# A nanobody against a Paracoccaceae DUF306 protein

The nanobody covered a surface made of a short helix, nearby loops and a set of strands on a DUF306 domain-containing protein from Paracoccaceae. Everything said here about structures and binding came from computational prediction, with nothing measured.

Target sequence: MRYLALLAVLAATPLSAQNFDGIYRPAGPAGEGWNCQVVGADGGAIAIRGELFQAVGSTCRLTNPIQIRRMEGMLFNGACESEGTQENHRFFLMLTPDGVVALRGDGAVINLARCPS

Starting nanobody: EVQLAESGGGLVEPGGSLRLSCAASGRTDGIGNMGWGRQAPGKQRELVATIFTNGNTHYVDSVKGRFTISRDNAKNTVYLQMNSLKPEDTAVYYCNALYDIGSGFLDDSWGQGTQVTVSS

Numbering runs sequentially along each chain, with no antibody scheme. At the start, binder CDR1 and CDR2 met the target between E32 and G43, while CDR3 reached across the strands. Every change was made in the binder, and each variant was compared with the baseline, the best design up to that point.

## The CDR2 and CDR3 loops

The binder with F52Y/G102N was predicted to underperform the baseline by a wide margin. In CDR2, F52 had rested against target G33, W34, D42 and G43, and in CDR3, G102 had made a backbone hydrogen bond to target R104. The variant could not be placed reliably. An added hydroxyl or the loss of glycine's flexibility could have been responsible.

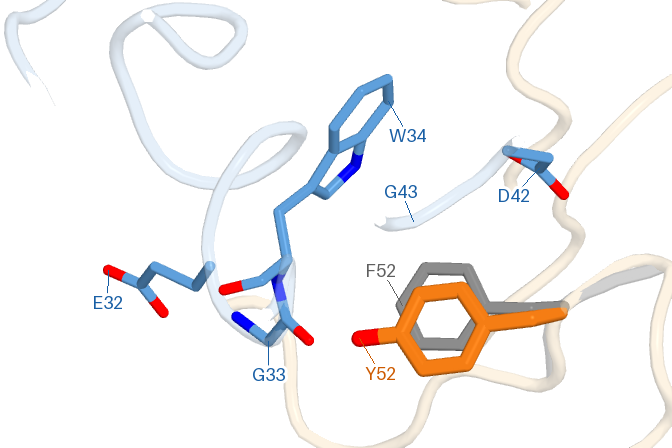
F52Y overlaid on the earlier pose near target G33, W34 and D42, with the old side chain gray, the new one orange and target residues blue. These views use one predicted model apiece and draw its polar contacts as dashes; the text follows the consensus of the predictions, so the two can differ.

Y99F/L106P, both in CDR3, gave a binder predicted to bind more weakly than the baseline. Y99 had no lasting target contact, whereas L106 had leaned on target W34 and I110. The new pose was uncertain. Proline has less reach than leucine and constrains the backbone, so it may have disturbed this part of the loop.

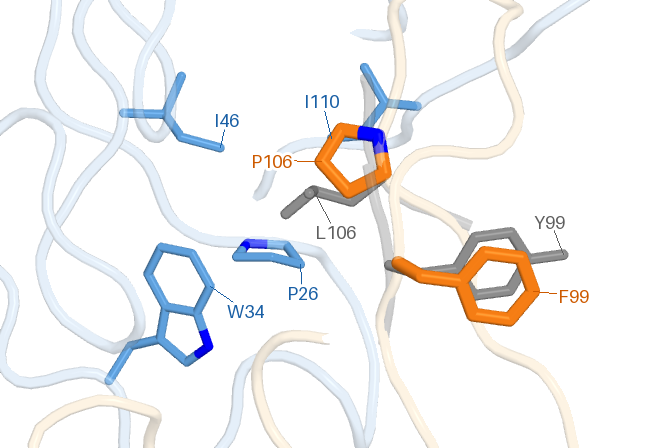
L106P and Y99F overlaid on the earlier pose, with target P26, W34 and I110.

For the F52L/S103A variant, the modelled interface bound far worse. Leucine removed the flat ring at 52, and alanine removed the hydroxyl of CDR3 residue S103, which had hydrogen-bonded to target E87 and H89 beside C80. No dependable pose emerged to separate the two effects.

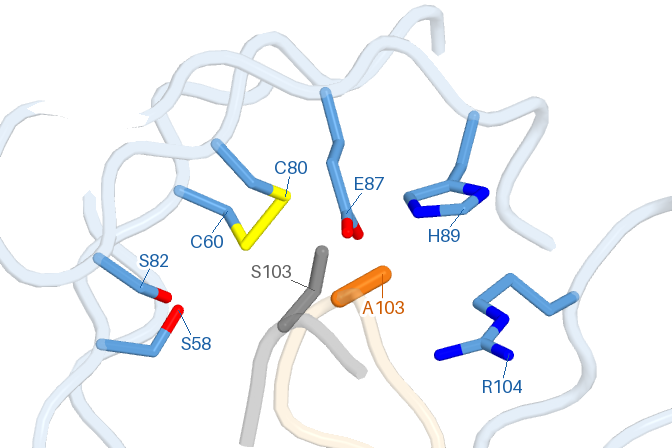
S103A overlaid on the earlier pose, with target C80, E87 and H89.

Once G104E/F105L was made in CDR3, the predicted interaction was severely undermined. G104 had grazed target A55, V56, S58 and I110, while F105 had nestled among target F53, F91, A102, R104, A108, V109 and I110. The variant found no settled position. Glutamate may have crowded the loop, and leucine may have underfilled this largely hydrophobic pocket.

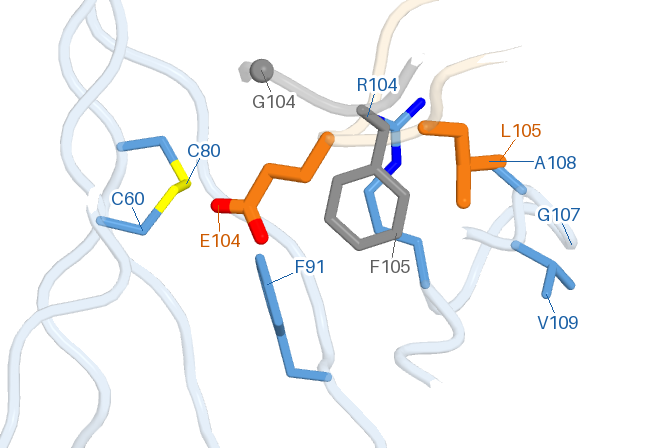
F105L and G104E overlaid on the earlier pose, with target F91, R104, A108 and V109.

## Around target G33 and D42

The binder with N33S/H58Y was predicted to outbind the baseline by a large margin. In CDR1, N33 had hydrogen-bonded to target D42, which serine only brushed. In CDR2, H58 had lain against target E32 and G33, and tyrosine kept the G33 contact. Binder framework residues L47 and W110 gained contacts with target E32 and P29, respectively. The pair may have let the framework sit closer, though neither change could be credited alone. N33S/H58Y became the baseline.

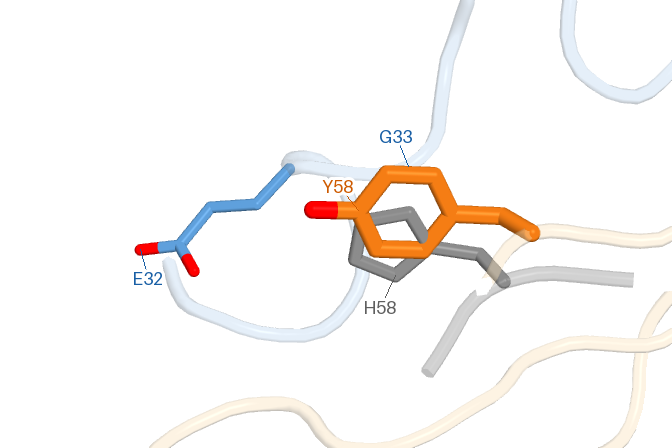
H58Y beside target E32 and G33.

N54R/N96V was evaluated next and was computed to bind far more weakly. In CDR2, position 54 traded a glancing contact with target D42 for equally light ones with V38 and A41, forming no salt bridge. In CDR3, valine lost N96's faint touch on target A30. Binder S33 gained a backbone hydrogen bond to target D42 and Y58 reached target E32, but the recently gained L47 and W110 contacts disappeared, which may have mattered more.

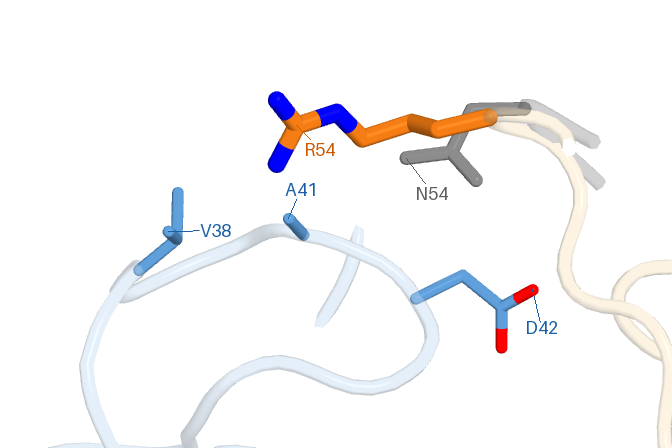
N54R near target V38, A41 and D42.

For the Y58L/F105Y variant, predicted binding was much worse. The changes removed the ring lying on target G33 and added a hydroxyl to the ring in the hydrophobic pocket. No trustworthy pose resulted. Burying a hydroxyl without a partner is costly, which offered one possible explanation.

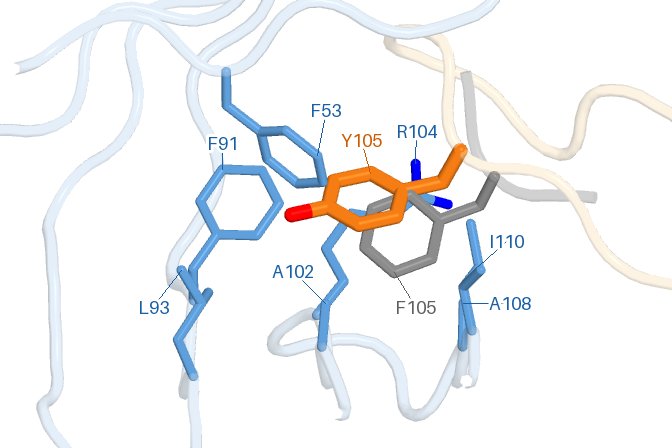
F105Y among target F53, F91, A102 and I110.

With Y58N/S103D in place, the modelled interaction was greatly weakened. A small amide replaced the ring over target G33, and a carboxylate replaced the hydroxyl that had bonded to target E87 and H89. The binder's placement was unclear, but repulsion between the aspartate and target E87 was plausible.

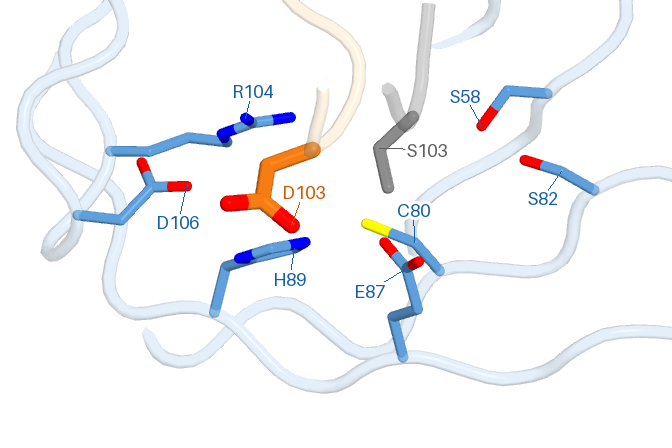
S103D overlaid on the earlier pose, with target C80, E87, H89 and R104.

The binder with T53S/Y58R was predicted to fall short of the baseline. In CDR2, serine kept T53's hydrogen bonds and close fit to target D42. Arginine stayed on target G33 and formed a salt bridge with E32, and binder S33 gained a backbone hydrogen bond to target D42. Binder L47, however, lost target E32. An exposed salt bridge competes with water and may have been a poor exchange for the ring.

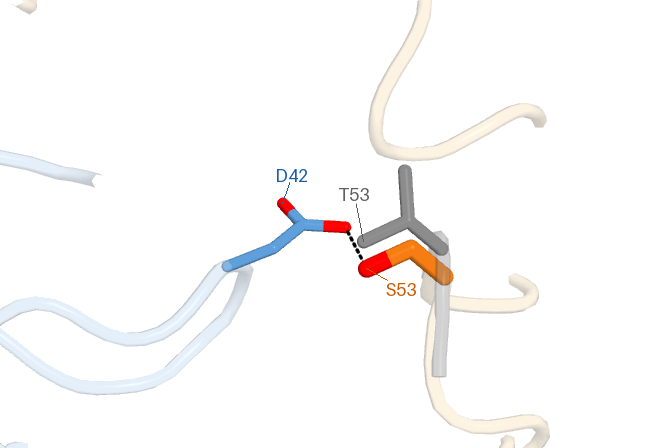
T53S beside target D42.

## The hydrophobic pocket and the flanking loops

Y58F/F105W was predicted to bind about as strongly as the baseline. Phenylalanine still covered target G33, and tryptophan kept the pocket contacts while also reaching target L103. Binder G104 gained a backbone-to-backbone hydrogen bond with target V56, which binder L106 now touched too, while binder S103 lost target C80. The pocket apparently had room for a larger ring, but the baseline was kept.

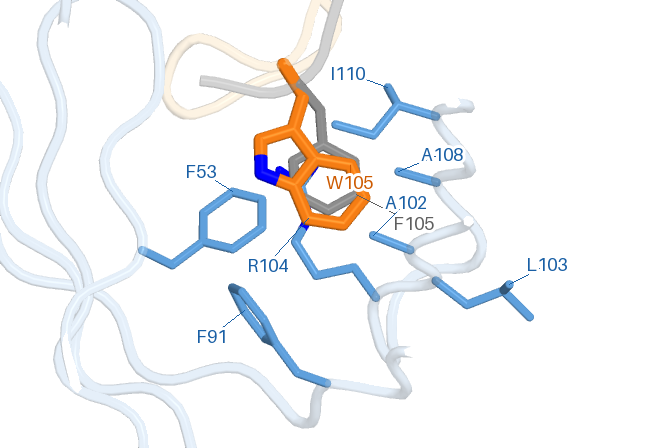
F105W among target F53, F91, L103 and I110.

For the S33N/F52L variant, the computed interface was far poorer. Asparagine returned to the position beside target D42, and leucine replaced the ring spanning target G33, W34, D42 and G43. The pose was unreliable, as in the earlier variants altering F52, suggesting a need for phenylalanine there.

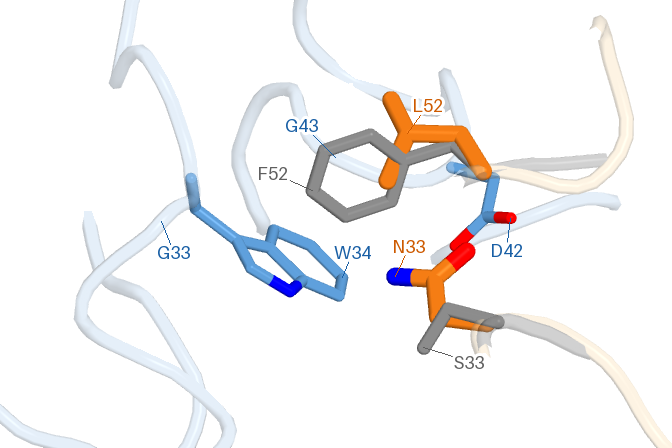
F52L and S33N overlaid on the earlier pose, with target G33, W34, D42 and G43.

Once S33N/Y99F was made, predicted binding fell sharply. Where serine had been barely in reach of target D42, asparagine pressed against it and restored a hydrogen bond. Position 99 had no stable target contact with either ring. These contacts did not explain the loss, and an extra hydrogen bond was evidently no guarantee of improvement.

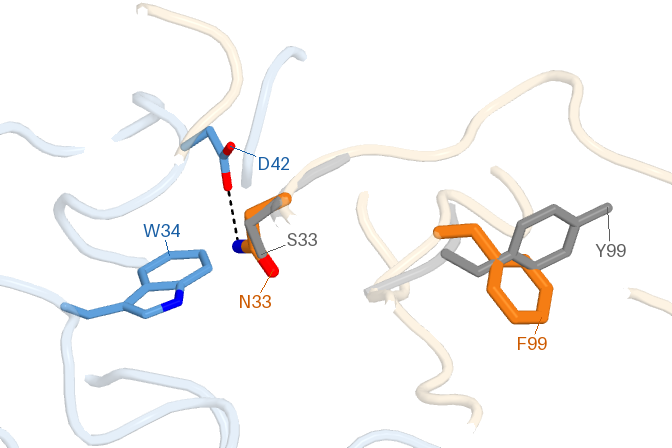
S33N and Y99F with target W34 and D42.

The binder with Y58E/S103L was expected to underperform the baseline. Glutamate only skimmed target G33 and brought a like charge near target E32. Leucine gave up serine's hydrogen bonds to target E87 and H89, instead lying against S58, C80, E87 and R104, with a backbone hydrogen bond to S58. Binder I101 lost its backbone bond to target R104, so the extra bulk may have displaced CDR3.

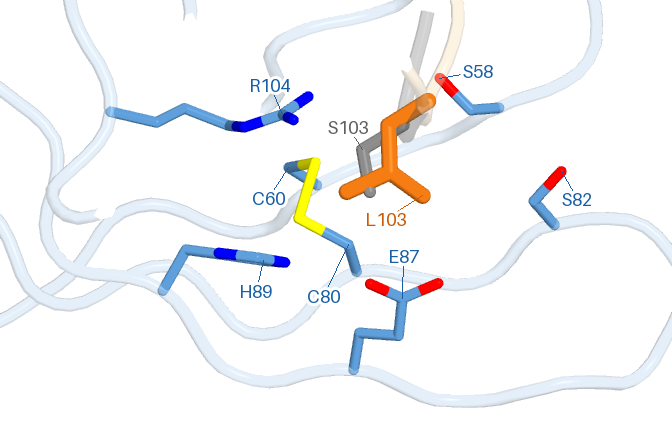
S103L among target S58, C80, E87 and R104.

S33H/T53Y gave a binder computed to bind much more weakly. Both positions had presented small side chains to target D42, with T53 hydrogen-bonding to it. No clear binding arrangement was found for the variant, and the two rings may have been too large for that space.

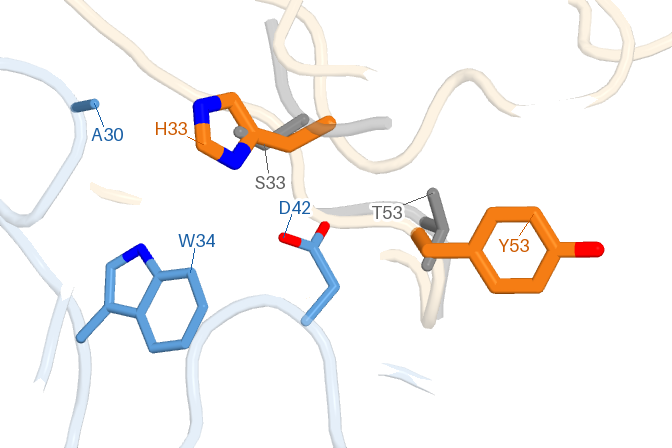
S33H and T53Y near target A30, W34 and D42.

For the G104R/F105Y variant, modelled binding was far worse. A long, charged side chain replaced the glycine that skirted target V56 and S58, and a hydroxyl was again added to the pocket ring. The pose was unresolved. Crowding, repulsion from target R104 or the buried hydroxyl could each have contributed.

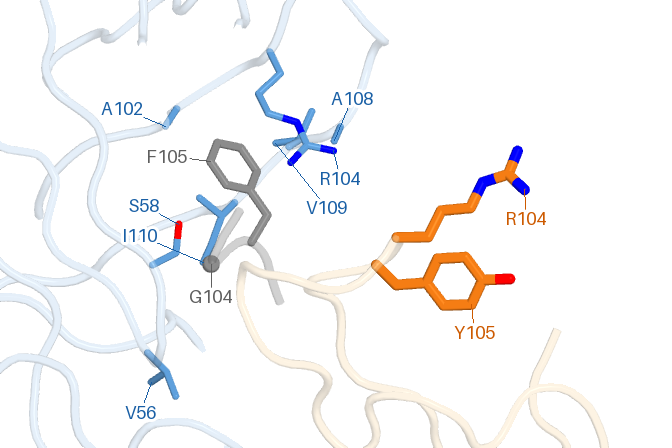
F105Y and G104R overlaid on the earlier pose, with target V56, S58, R104 and I110.

## CDR3 between the target helix and strands

With L98M/S103A made, the predicted interaction was strengthened. In CDR3, L98 had touched target A30, and the longer, flexible methionine reached P26 as well. Alanine kept the contact with target C80 while giving up the hydrogen bonds to E87 and H89. Binder L47 and W110 both gained contact with target A30. Added nonpolar contact around the helix may have driven the gain, although the changes were not separated. The result also pointed to F52L as the likelier problem in F52L/S103A. The baseline became N33S/H58Y/L98M/S103A.

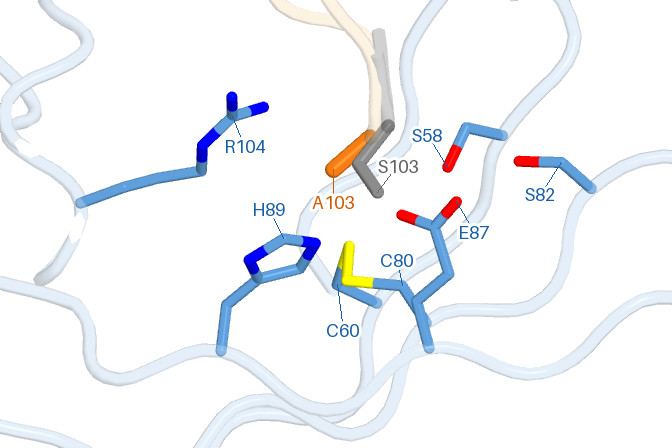
S103A near target C80, E87 and H89.

The binder with G102T/F105Y was predicted to trail the new baseline by a long way. Branched threonine replaced the glycine whose backbone bonded to target R104, and tyrosine replaced the phenylalanine in the pocket. As with every F105Y variant, the pose was in doubt. That recurrence cast suspicion on the hydroxyl, though restricting the backbone at 102 could also have hurt.

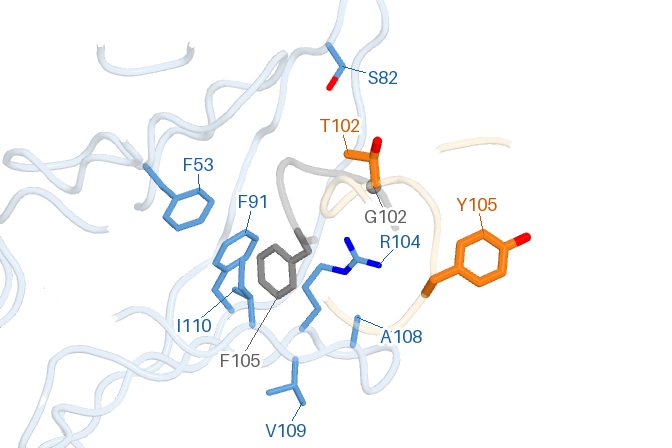
F105Y and G102T overlaid on the earlier pose, with target F53, F91, R104 and I110.

N54F/F105E was computed to bind far more weakly. A bulky ring replaced the asparagine at the fringe of target D42, and a carboxylate replaced the ring lying against target F53, F91 and I110. No convincing pose was obtained. Placing a charge in so nonpolar a site was the more obvious liability, even with target R104 nearby.

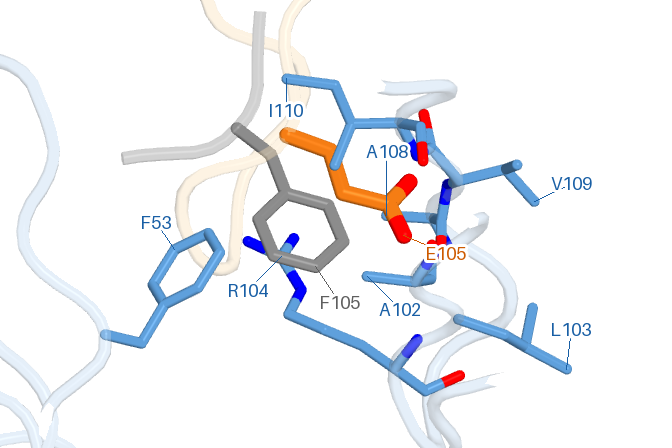
F105E overlaid on the earlier pose, with target F53, L103, R104 and I110.

For the N54A/L106T variant, the predicted interface bound worse. Alanine lost the light contact with target D42, and threonine left target W34, only grazing I110. Binder S33 gained a backbone hydrogen bond to target D42, and Y58 met and hydrogen-bonded to target E32. Meanwhile, binder T53 lost a hydrogen bond to target D42, L47 lost target A30, and M98 lost target P26. The new polar contacts apparently did not repay these losses.

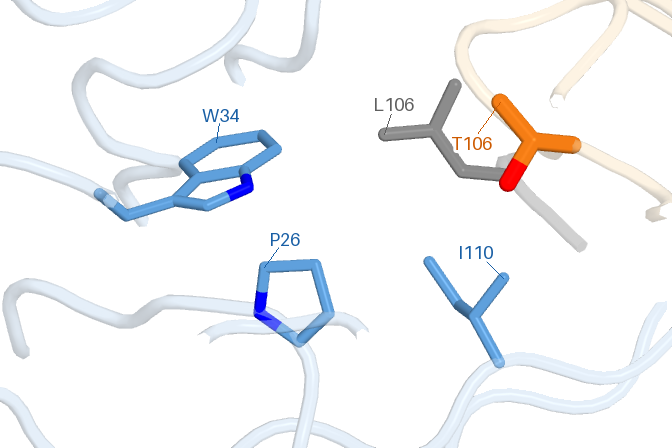
L106T near target P26, W34 and I110.

## What the target wants from a binder

The best design carried N33S/H58Y/L98M/S103A. It had a confidently modelled interface and was predicted to bind far better than the starting nanobody.

Final nanobody: EVQLAESGGGLVEPGGSLRLSCAASGRTDGIGSMGWGRQAPGKQRELVATIFTNGNTYYVDSVKGRFTISRDNAKNTVYLQMNSLKPEDTAVYYCNAMYDIGAGFLDDSWGQGTQVTVSS

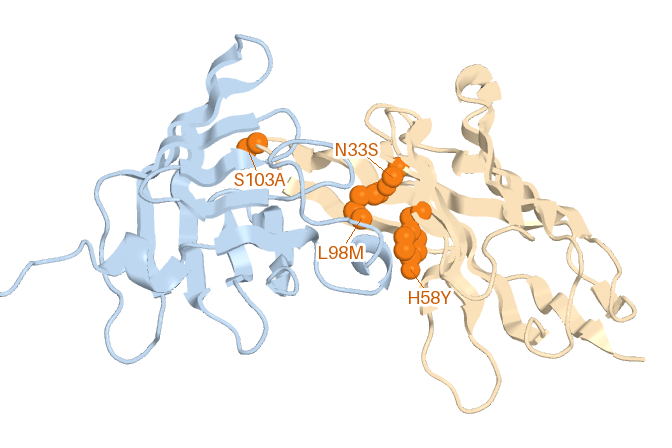
The final complex, with the target pale blue, the binder pale orange and the side chains that differ from the start as orange spheres.

Because changes came in pairs, preferences at single positions remained inferences. The predictions favored a large, mostly nonpolar ring at binder 105, phenylalanine or tryptophan, in the pocket lined by target F53, F91 and I110. Around it, they favored glycines at binder 102 and 104, backbone hydrogen bonds from I101 and G102 to target R104, a small residue at 103 against target C80, and leucine at 106 on target W34.

Near the target's G33, W34 and D42, they favored binder F52, a small hydroxyl-bearing residue such as T53 bonding to D42, serine at 33, and tyrosine or phenylalanine at 58. Both improvements added contact between the target helix and binder L47 and W110, and in the final design M98 also bridged target P26 and A30.

The predictions disfavored variants with leucine, tyrosine or glutamate at binder 105, replacements for F52, N54 or the two CDR3 glycines, bulk or charge at 103, and nonaromatic residues at 58. They also argued against giving up contact with the target helix for extra hydrogen bonds or a salt bridge at the edge of the interface.